Side-chain replacements in a nanobody directed at an ArsR/SmtB family regulator

The target is a metalloregulator ArsR/SmtB family transcription factor from an unclassified Spirosoma.

Target sequence, possibly one domain of the protein: MPNLSIDRAADVLKAVAHPSRIRIVLALTQQASINVSSLQQQLQLEQSLLSQHLTKLKDKKILISQRQGSEIYYSLADPTVVDVLQLMLILTESKRKHRV

Starting nanobody, numbered sequentially along the chain: QVQLVESGGGLVQAGGSLRLSCAASGRISSNGTIGWFRQAQGKEREFVATILRGGGRTYYTNSVKGRFTISRDDATNTVYLQMNSLKPEDTAIYYCAALVVGYGDDSGEFEVQFYWGQGTQVTVSS

All structures and binding changes described here are computed from a model of each variant's interface, and none is measured.

The first candidate, Arg53→Pro in CDR2 of the nanobody, is computed to be unfavorable. Arginine lies against the target's Thr29, whereas proline touches Gln86 instead. Proline's shorter reach or its constraint on the loop backbone may be responsible. The starting design remains the parent, the best design so far, with which each candidate is compared.

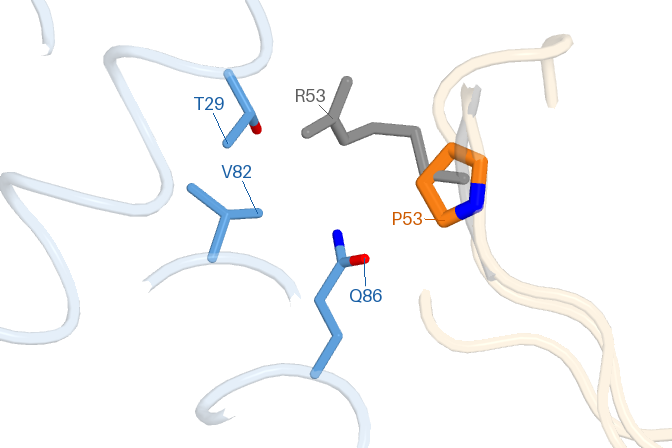
Arg53→Pro beside target Thr29, Val82 and Gln86, with the old side chain in gray, the new one in orange and target residues in blue. The close-ups each come from a single predicted structure, whose polar contacts are dashed; the text counts only contacts that most of the models share.

Combining Arg57→Ala in CDR2 with Phe110→Leu in CDR3 is predicted to be neutral. Alanine gives up a salt bridge to target Asp83. Leucine keeps the backbone hydrogen bonds to target Arg23 and Gln42 and most of phenylalanine's packing. Either both replacements matter little here or their effects cancel, and neither is kept.

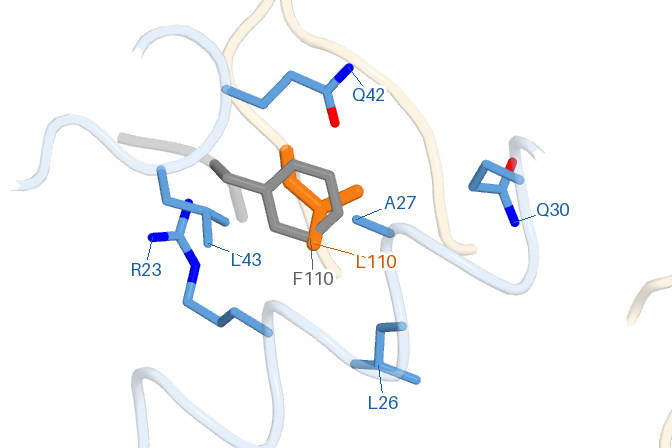
Phe110→Leu with target Arg23, Leu26, Ala27, Gln30, Gln42 and Leu43.

The CDR3 pair Tyr103→Leu and Glu109→Ile comes out ahead in the prediction. Leucine rests on target Gln42 as tyrosine does, while isoleucine settles against the target's loop residue Gln44, which glutamate only grazes. A nonpolar side chain sheds water more cheaply than a carboxylate, which may help, although the two effects cannot be separated. This candidate becomes the parent.

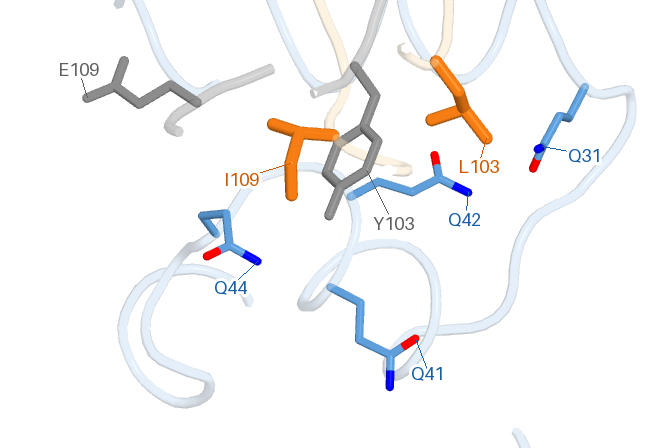
Glu109→Ile and Tyr103→Leu near target Gln31, Gln41, Gln42 and Gln44, with the old binder superposed on the new pose.

Phe110→Arg is predicted to be severely harmful. Phenylalanine nestles among target Arg23, Leu26, Ala27, Gln42 and Leu43, but arginine makes no lasting contact, and the backbone hydrogen bonds at this position disappear. A positive charge is probably ill suited to a largely nonpolar site bordered by the target's own arginine. The parent is retained.

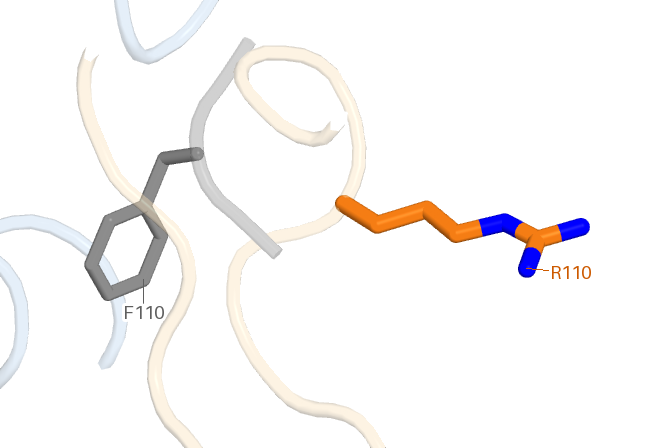
Phe110→Arg, with the old binder superposed on the new pose and no target residue near enough to be drawn.

With Leu52→Gln in CDR2 and Leu99→Tyr in CDR3, the candidate falls far behind in the prediction and is discarded. Glutamine adds hydrogen bonds to target Gln86 and the Asp83 backbone, and tyrosine extends leucine's packing on Gln86 and Leu89 to Ile90. However, the binder's Thr33 and Arg53 lose their hydrogen bonds to Gln86. The new side chains may displace their neighbors along this target helix, so that added contacts bring no net gain.

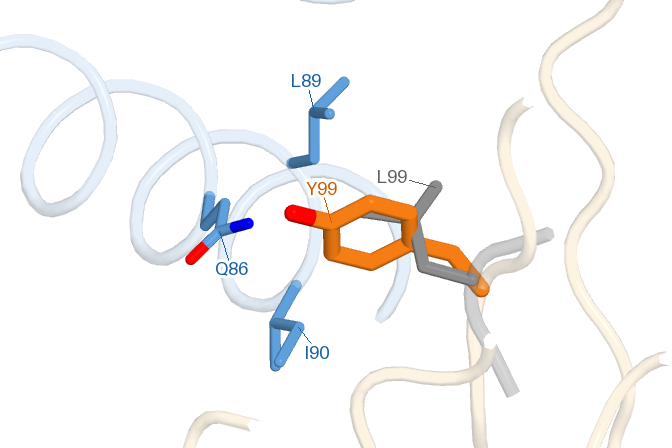
Leu99→Tyr with target Gln86, Leu89 and Ile90.

Phe110→Leu, now made alone, is computed to be favorable and is carried forward. Leucine lacks the ring's contacts with target Leu26 and Gln42 but preserves the packing on Arg23, Ala27 and Leu43 and the backbone hydrogen bonds. The backbone of the binder's Val101 also gains a hydrogen bond to target Gln30. A smaller hydrophobic group may let CDR3 seat better. The earlier neutral result came with another parent and an accompanying replacement, so context may matter.

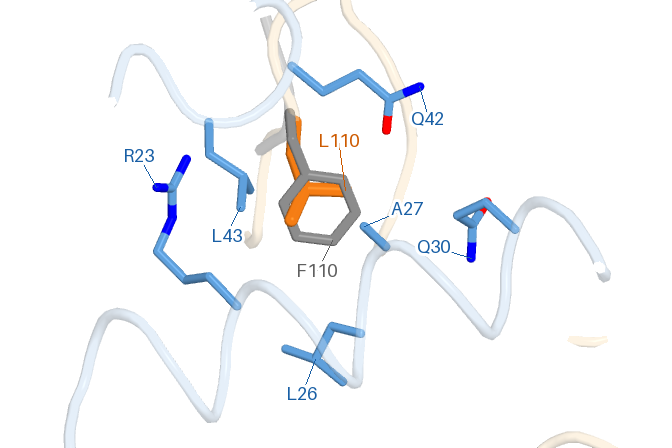
Phe110→Leu among target Arg23, Leu26, Ala27, Gln30, Gln42 and Leu43.

Together, Thr33→Ala in CDR1, Arg53→Gly and Arg57→Ala are predicted to be harmless but bring no gain, and the parent stays. Side-chain hydrogen bonds to target Gln86 and Thr29 are lost, as is the salt bridge to Asp83. Yet Ala33 still packs on that helix, Gly53 keeps the backbone bond to Gln86, and the binder's Asn31 adds another. Main-chain bonding may compensate for the trimmed side chains.

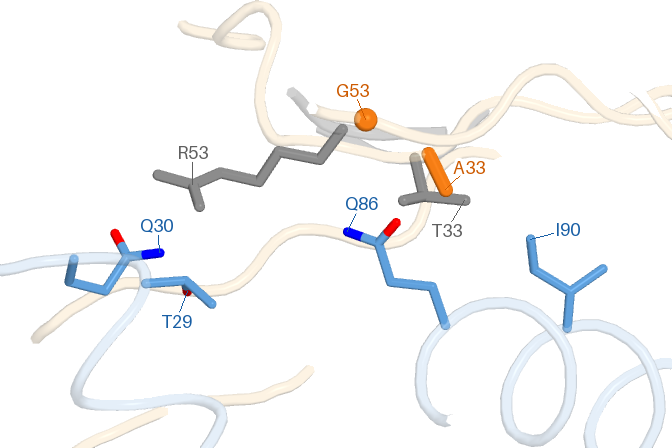
Arg53→Gly and Thr33→Ala with target Thr29, Gln30, Gln86 and Ile90.

Arg57→Ser alone is predicted to be neutral and is not adopted. Serine scarcely reaches target Asp83, so this candidate suggests more directly that the salt bridge is dispensable. Such ion pairs often contribute little when water competes for both charges.

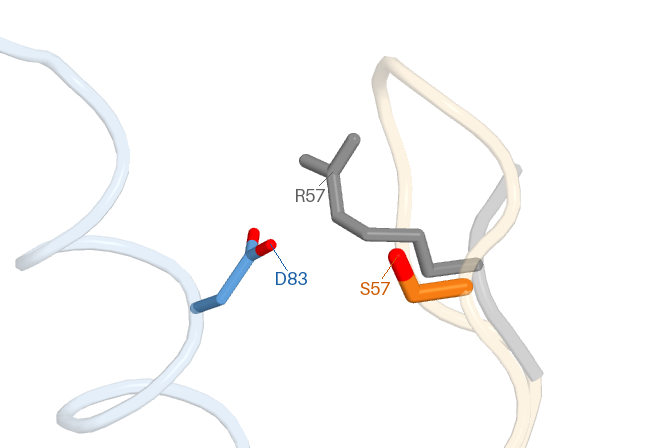
Arg57→Ser opposite target Asp83.

The CDR2 replacements Leu52→Ile and Tyr59→Lys are computed to be unfavorable, leaving the parent in place. Isoleucine maintains leucine's contact with target Asp83, whereas lysine abandons tyrosine's packing on Leu87. Uncovering that hydrophobic residue is the likelier cause, though a cost from isoleucine's branching cannot be excluded.

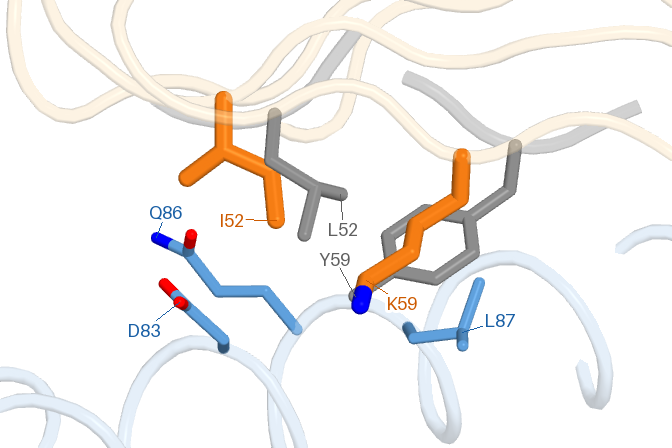
Leu52→Ile and Tyr59→Lys with target Asp83, Gln86 and Leu87.

A candidate with Gly32→Asp and Thr33→Ala in CDR1 and Val101→Thr in CDR3 is predicted to be beneficial and becomes the parent. Aspartate hydrogen-bonds to target Gln30 from a position that previously had no stable contact. Alanine trades a hydrogen bond to target Gln86 for packing, and threonine, similar in shape to valine, stays on Leu26 and Gln30 without the backbone bond. The binder's Asn31 gains bonds to target Thr29 and Gln86. Better anchoring of CDR1 is a plausible explanation, but no single replacement can be credited.

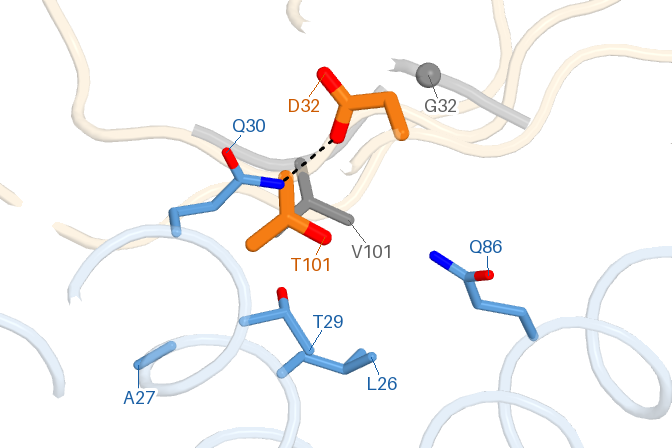
Val101→Thr and Gly32→Asp with target Leu26, Ala27, Thr29, Gln30 and Gln86.

Arg57→Tyr comes out level with the parent in the prediction and is set aside. The salt bridge to target Asp83 gives way to a glancing contact with Leu87. This position appears to tolerate quite different side chains.

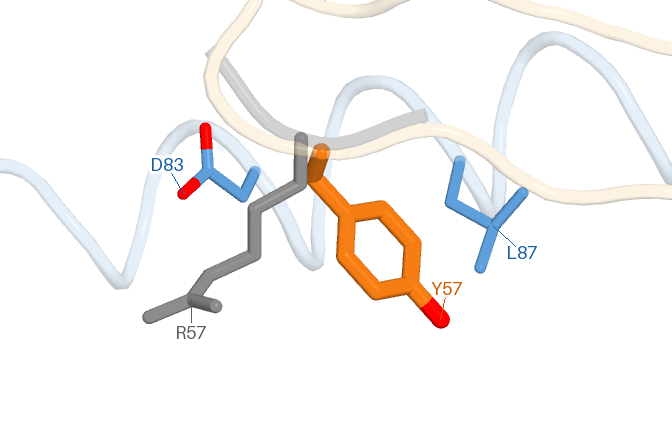
Arg57→Tyr near target Asp83 and Leu87.

Asp32→Val, Leu110→Val and Phe114→Gln are jointly predicted to be strongly deleterious, and the parent stands. Val32 cannot make the hydrogen bond to target Gln30. Val110 retains its backbone bonds but loses leucine's packing, and Gln114 in CDR3 touches only target Glu93, leaving Leu89 and Ile90. The pose also shifts, probably because several anchors weaken at once.

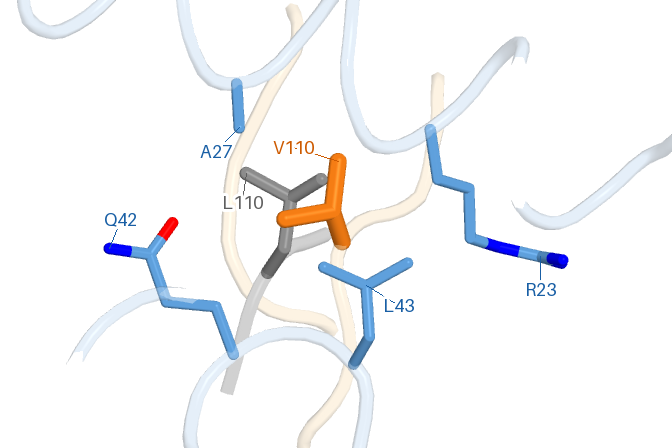
Leu110→Val with target Arg23, Ala27, Gln42 and Leu43.

Leu52→Tyr with Thr101→Ile comes out behind in the prediction and is dropped. Tyrosine reaches target Gln86 as well as Asp83, and isoleucine adds a backbone bond to Gln30 while keeping threonine's packing. In CDR1, however, Asn31 and Asp32 lose their hydrogen bonds to target Thr29 and Gln30. The larger side chains may crowd that loop out of position.

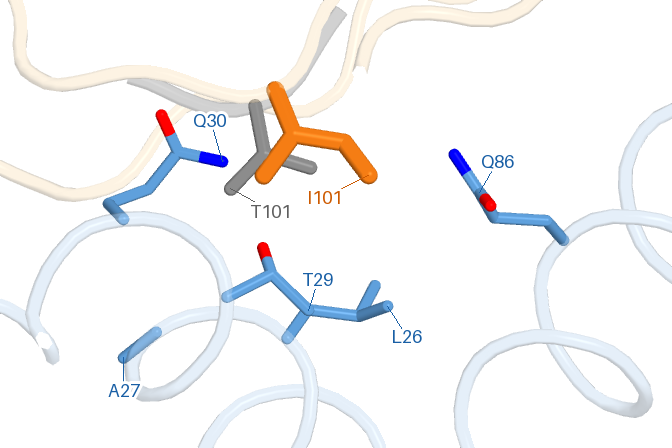
Thr101→Ile with target Leu26, Ala27, Thr29, Gln30 and Gln86.

The combination of Asn31→Lys, Arg53→Gly and Gly55→Thr is predicted to be helpful, and all three pass into the new parent. Lysine loses asparagine's hydrogen bond to target Thr29 but still packs there. Glycine gives up arginine's contacts with target Pro79, Val82 and Asp83, retaining the backbone bond to Gln86. Thr55, unlike the glycine it replaces, packs on Pro79 and Asp83 and hydrogen-bonds to Asp83, as does the backbone of the binder's Gly54. CDR2 thus seems to fit the helix more closely, even though its arginine salt bridges to Asp83 are gone.

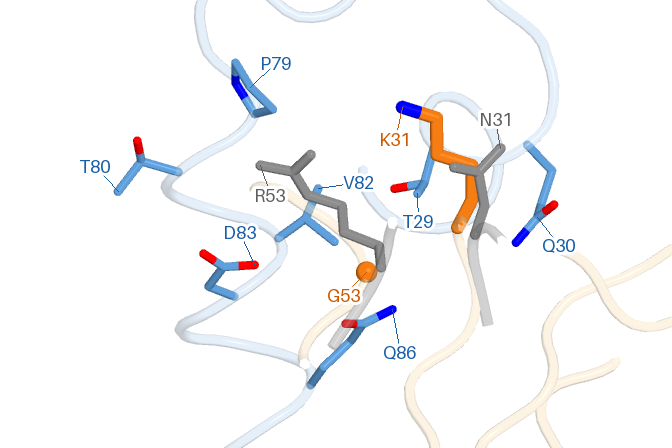
Arg53→Gly and Asn31→Lys with target Thr29, Gln30, Pro79, Asp83 and Gln86.

Ala33→Arg with Ile109→Met is computed to be highly unfavorable and is not kept. Methionine touches target Gln44 just as isoleucine does. Arginine goes beyond alanine's packing on target Gln86, hydrogen-bonding to it and forming a salt bridge with Asp83. Meanwhile, the binder's Lys31 loses its backbone bond to Gln86, and Leu52 loses its packing on Gln86 and Leu87. Arginine's bulk may disturb these neighbors, although methionine's share is unknown.

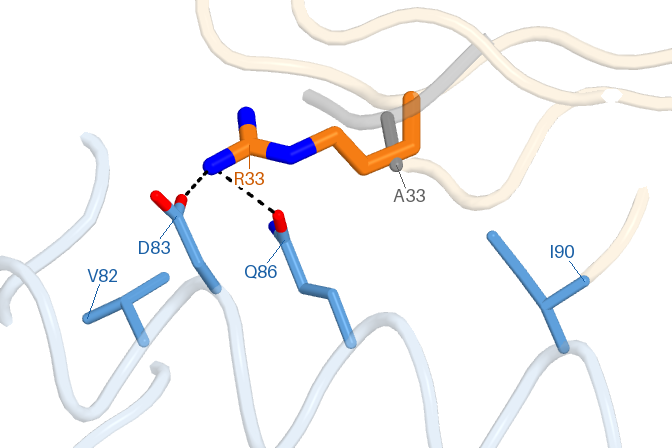
Ala33→Arg with target Val82, Asp83, Gln86 and Ile90.

Asp32→Ser with Thr101→Asn is predicted to be harmful, so the parent is unchanged. Serine only brushes target Gln30 and no longer hydrogen-bonds to it. Asparagine preserves threonine's packing and adds a bond to the backbone of target Leu26, which apparently does not make up the loss.

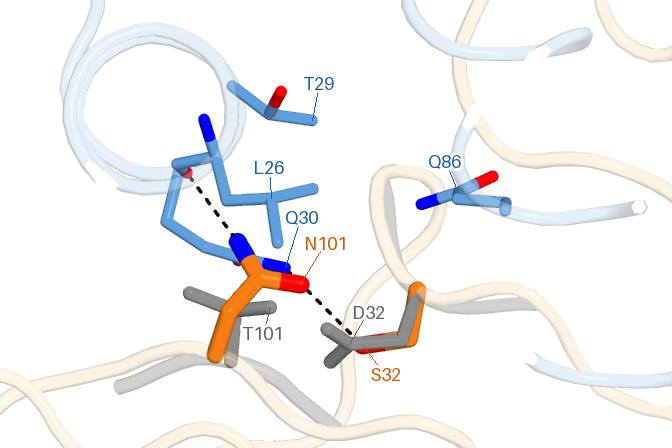
Thr101→Asn and Asp32→Ser with target Leu26, Thr29, Gln30 and Gln86.

The best design overall carries Asn31→Lys, Gly32→Asp, Thr33→Ala, Arg53→Gly, Gly55→Thr, Val101→Thr, Tyr103→Leu, Glu109→Ile and Phe110→Leu. It comes out far ahead of the starting nanobody in the prediction, with a confidently modelled interface.

Its sequence is: QVQLVESGGGLVQAGGSLRLSCAASGRISSKDAIGWFRQAQGKEREFVATILGGTGRTYYTNSVKGRFTISRDDATNTVYLQMNSLKPEDTAIYYCAALVTGLGDDSGILEVQFYWGQGTQVTVSS

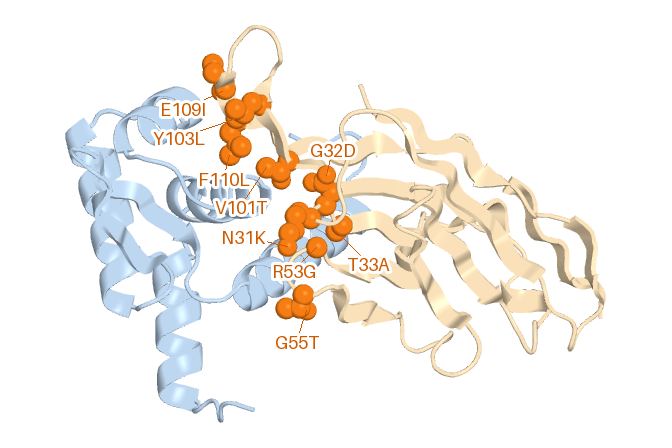
The whole final complex, with the target in pale blue, the binder in pale orange and side chains that differ from the start as orange spheres.

Against this target, the predictions favor hydrophobic cover for the helix bearing Leu87, Leu89, Ile90 and Leu91, supplied by the binder's Phe37, Phe47, Tyr59, Leu99 and Phe114. They also favor leucine at binder position 110, packed against target Arg23, Ala27 and Leu43, with aliphatic residues at 103 and 109 on target Gln42 and Gln44. The preferred polar contacts come from short side chains and the main chain: the binder's Asp32 to target Gln30, Thr55 and Gly54 to Asp83, and the backbones of Lys31 and Gly53 to Gln86. Binder position 57 appears permissive.

The predictions disfavor arginine at binder position 110 and proline at 53. With less certainty, since these changes come in combinations, they disfavor bulk at 33, 99 and 101, departures from leucine at 52, valine at 110, loss of aspartate at 32, and polar substitutes for the aromatic residues at 59 and 114. New hydrogen bonds and salt bridges are best avoided where they come at the cost of the close fit around target Gln30 and Gln86.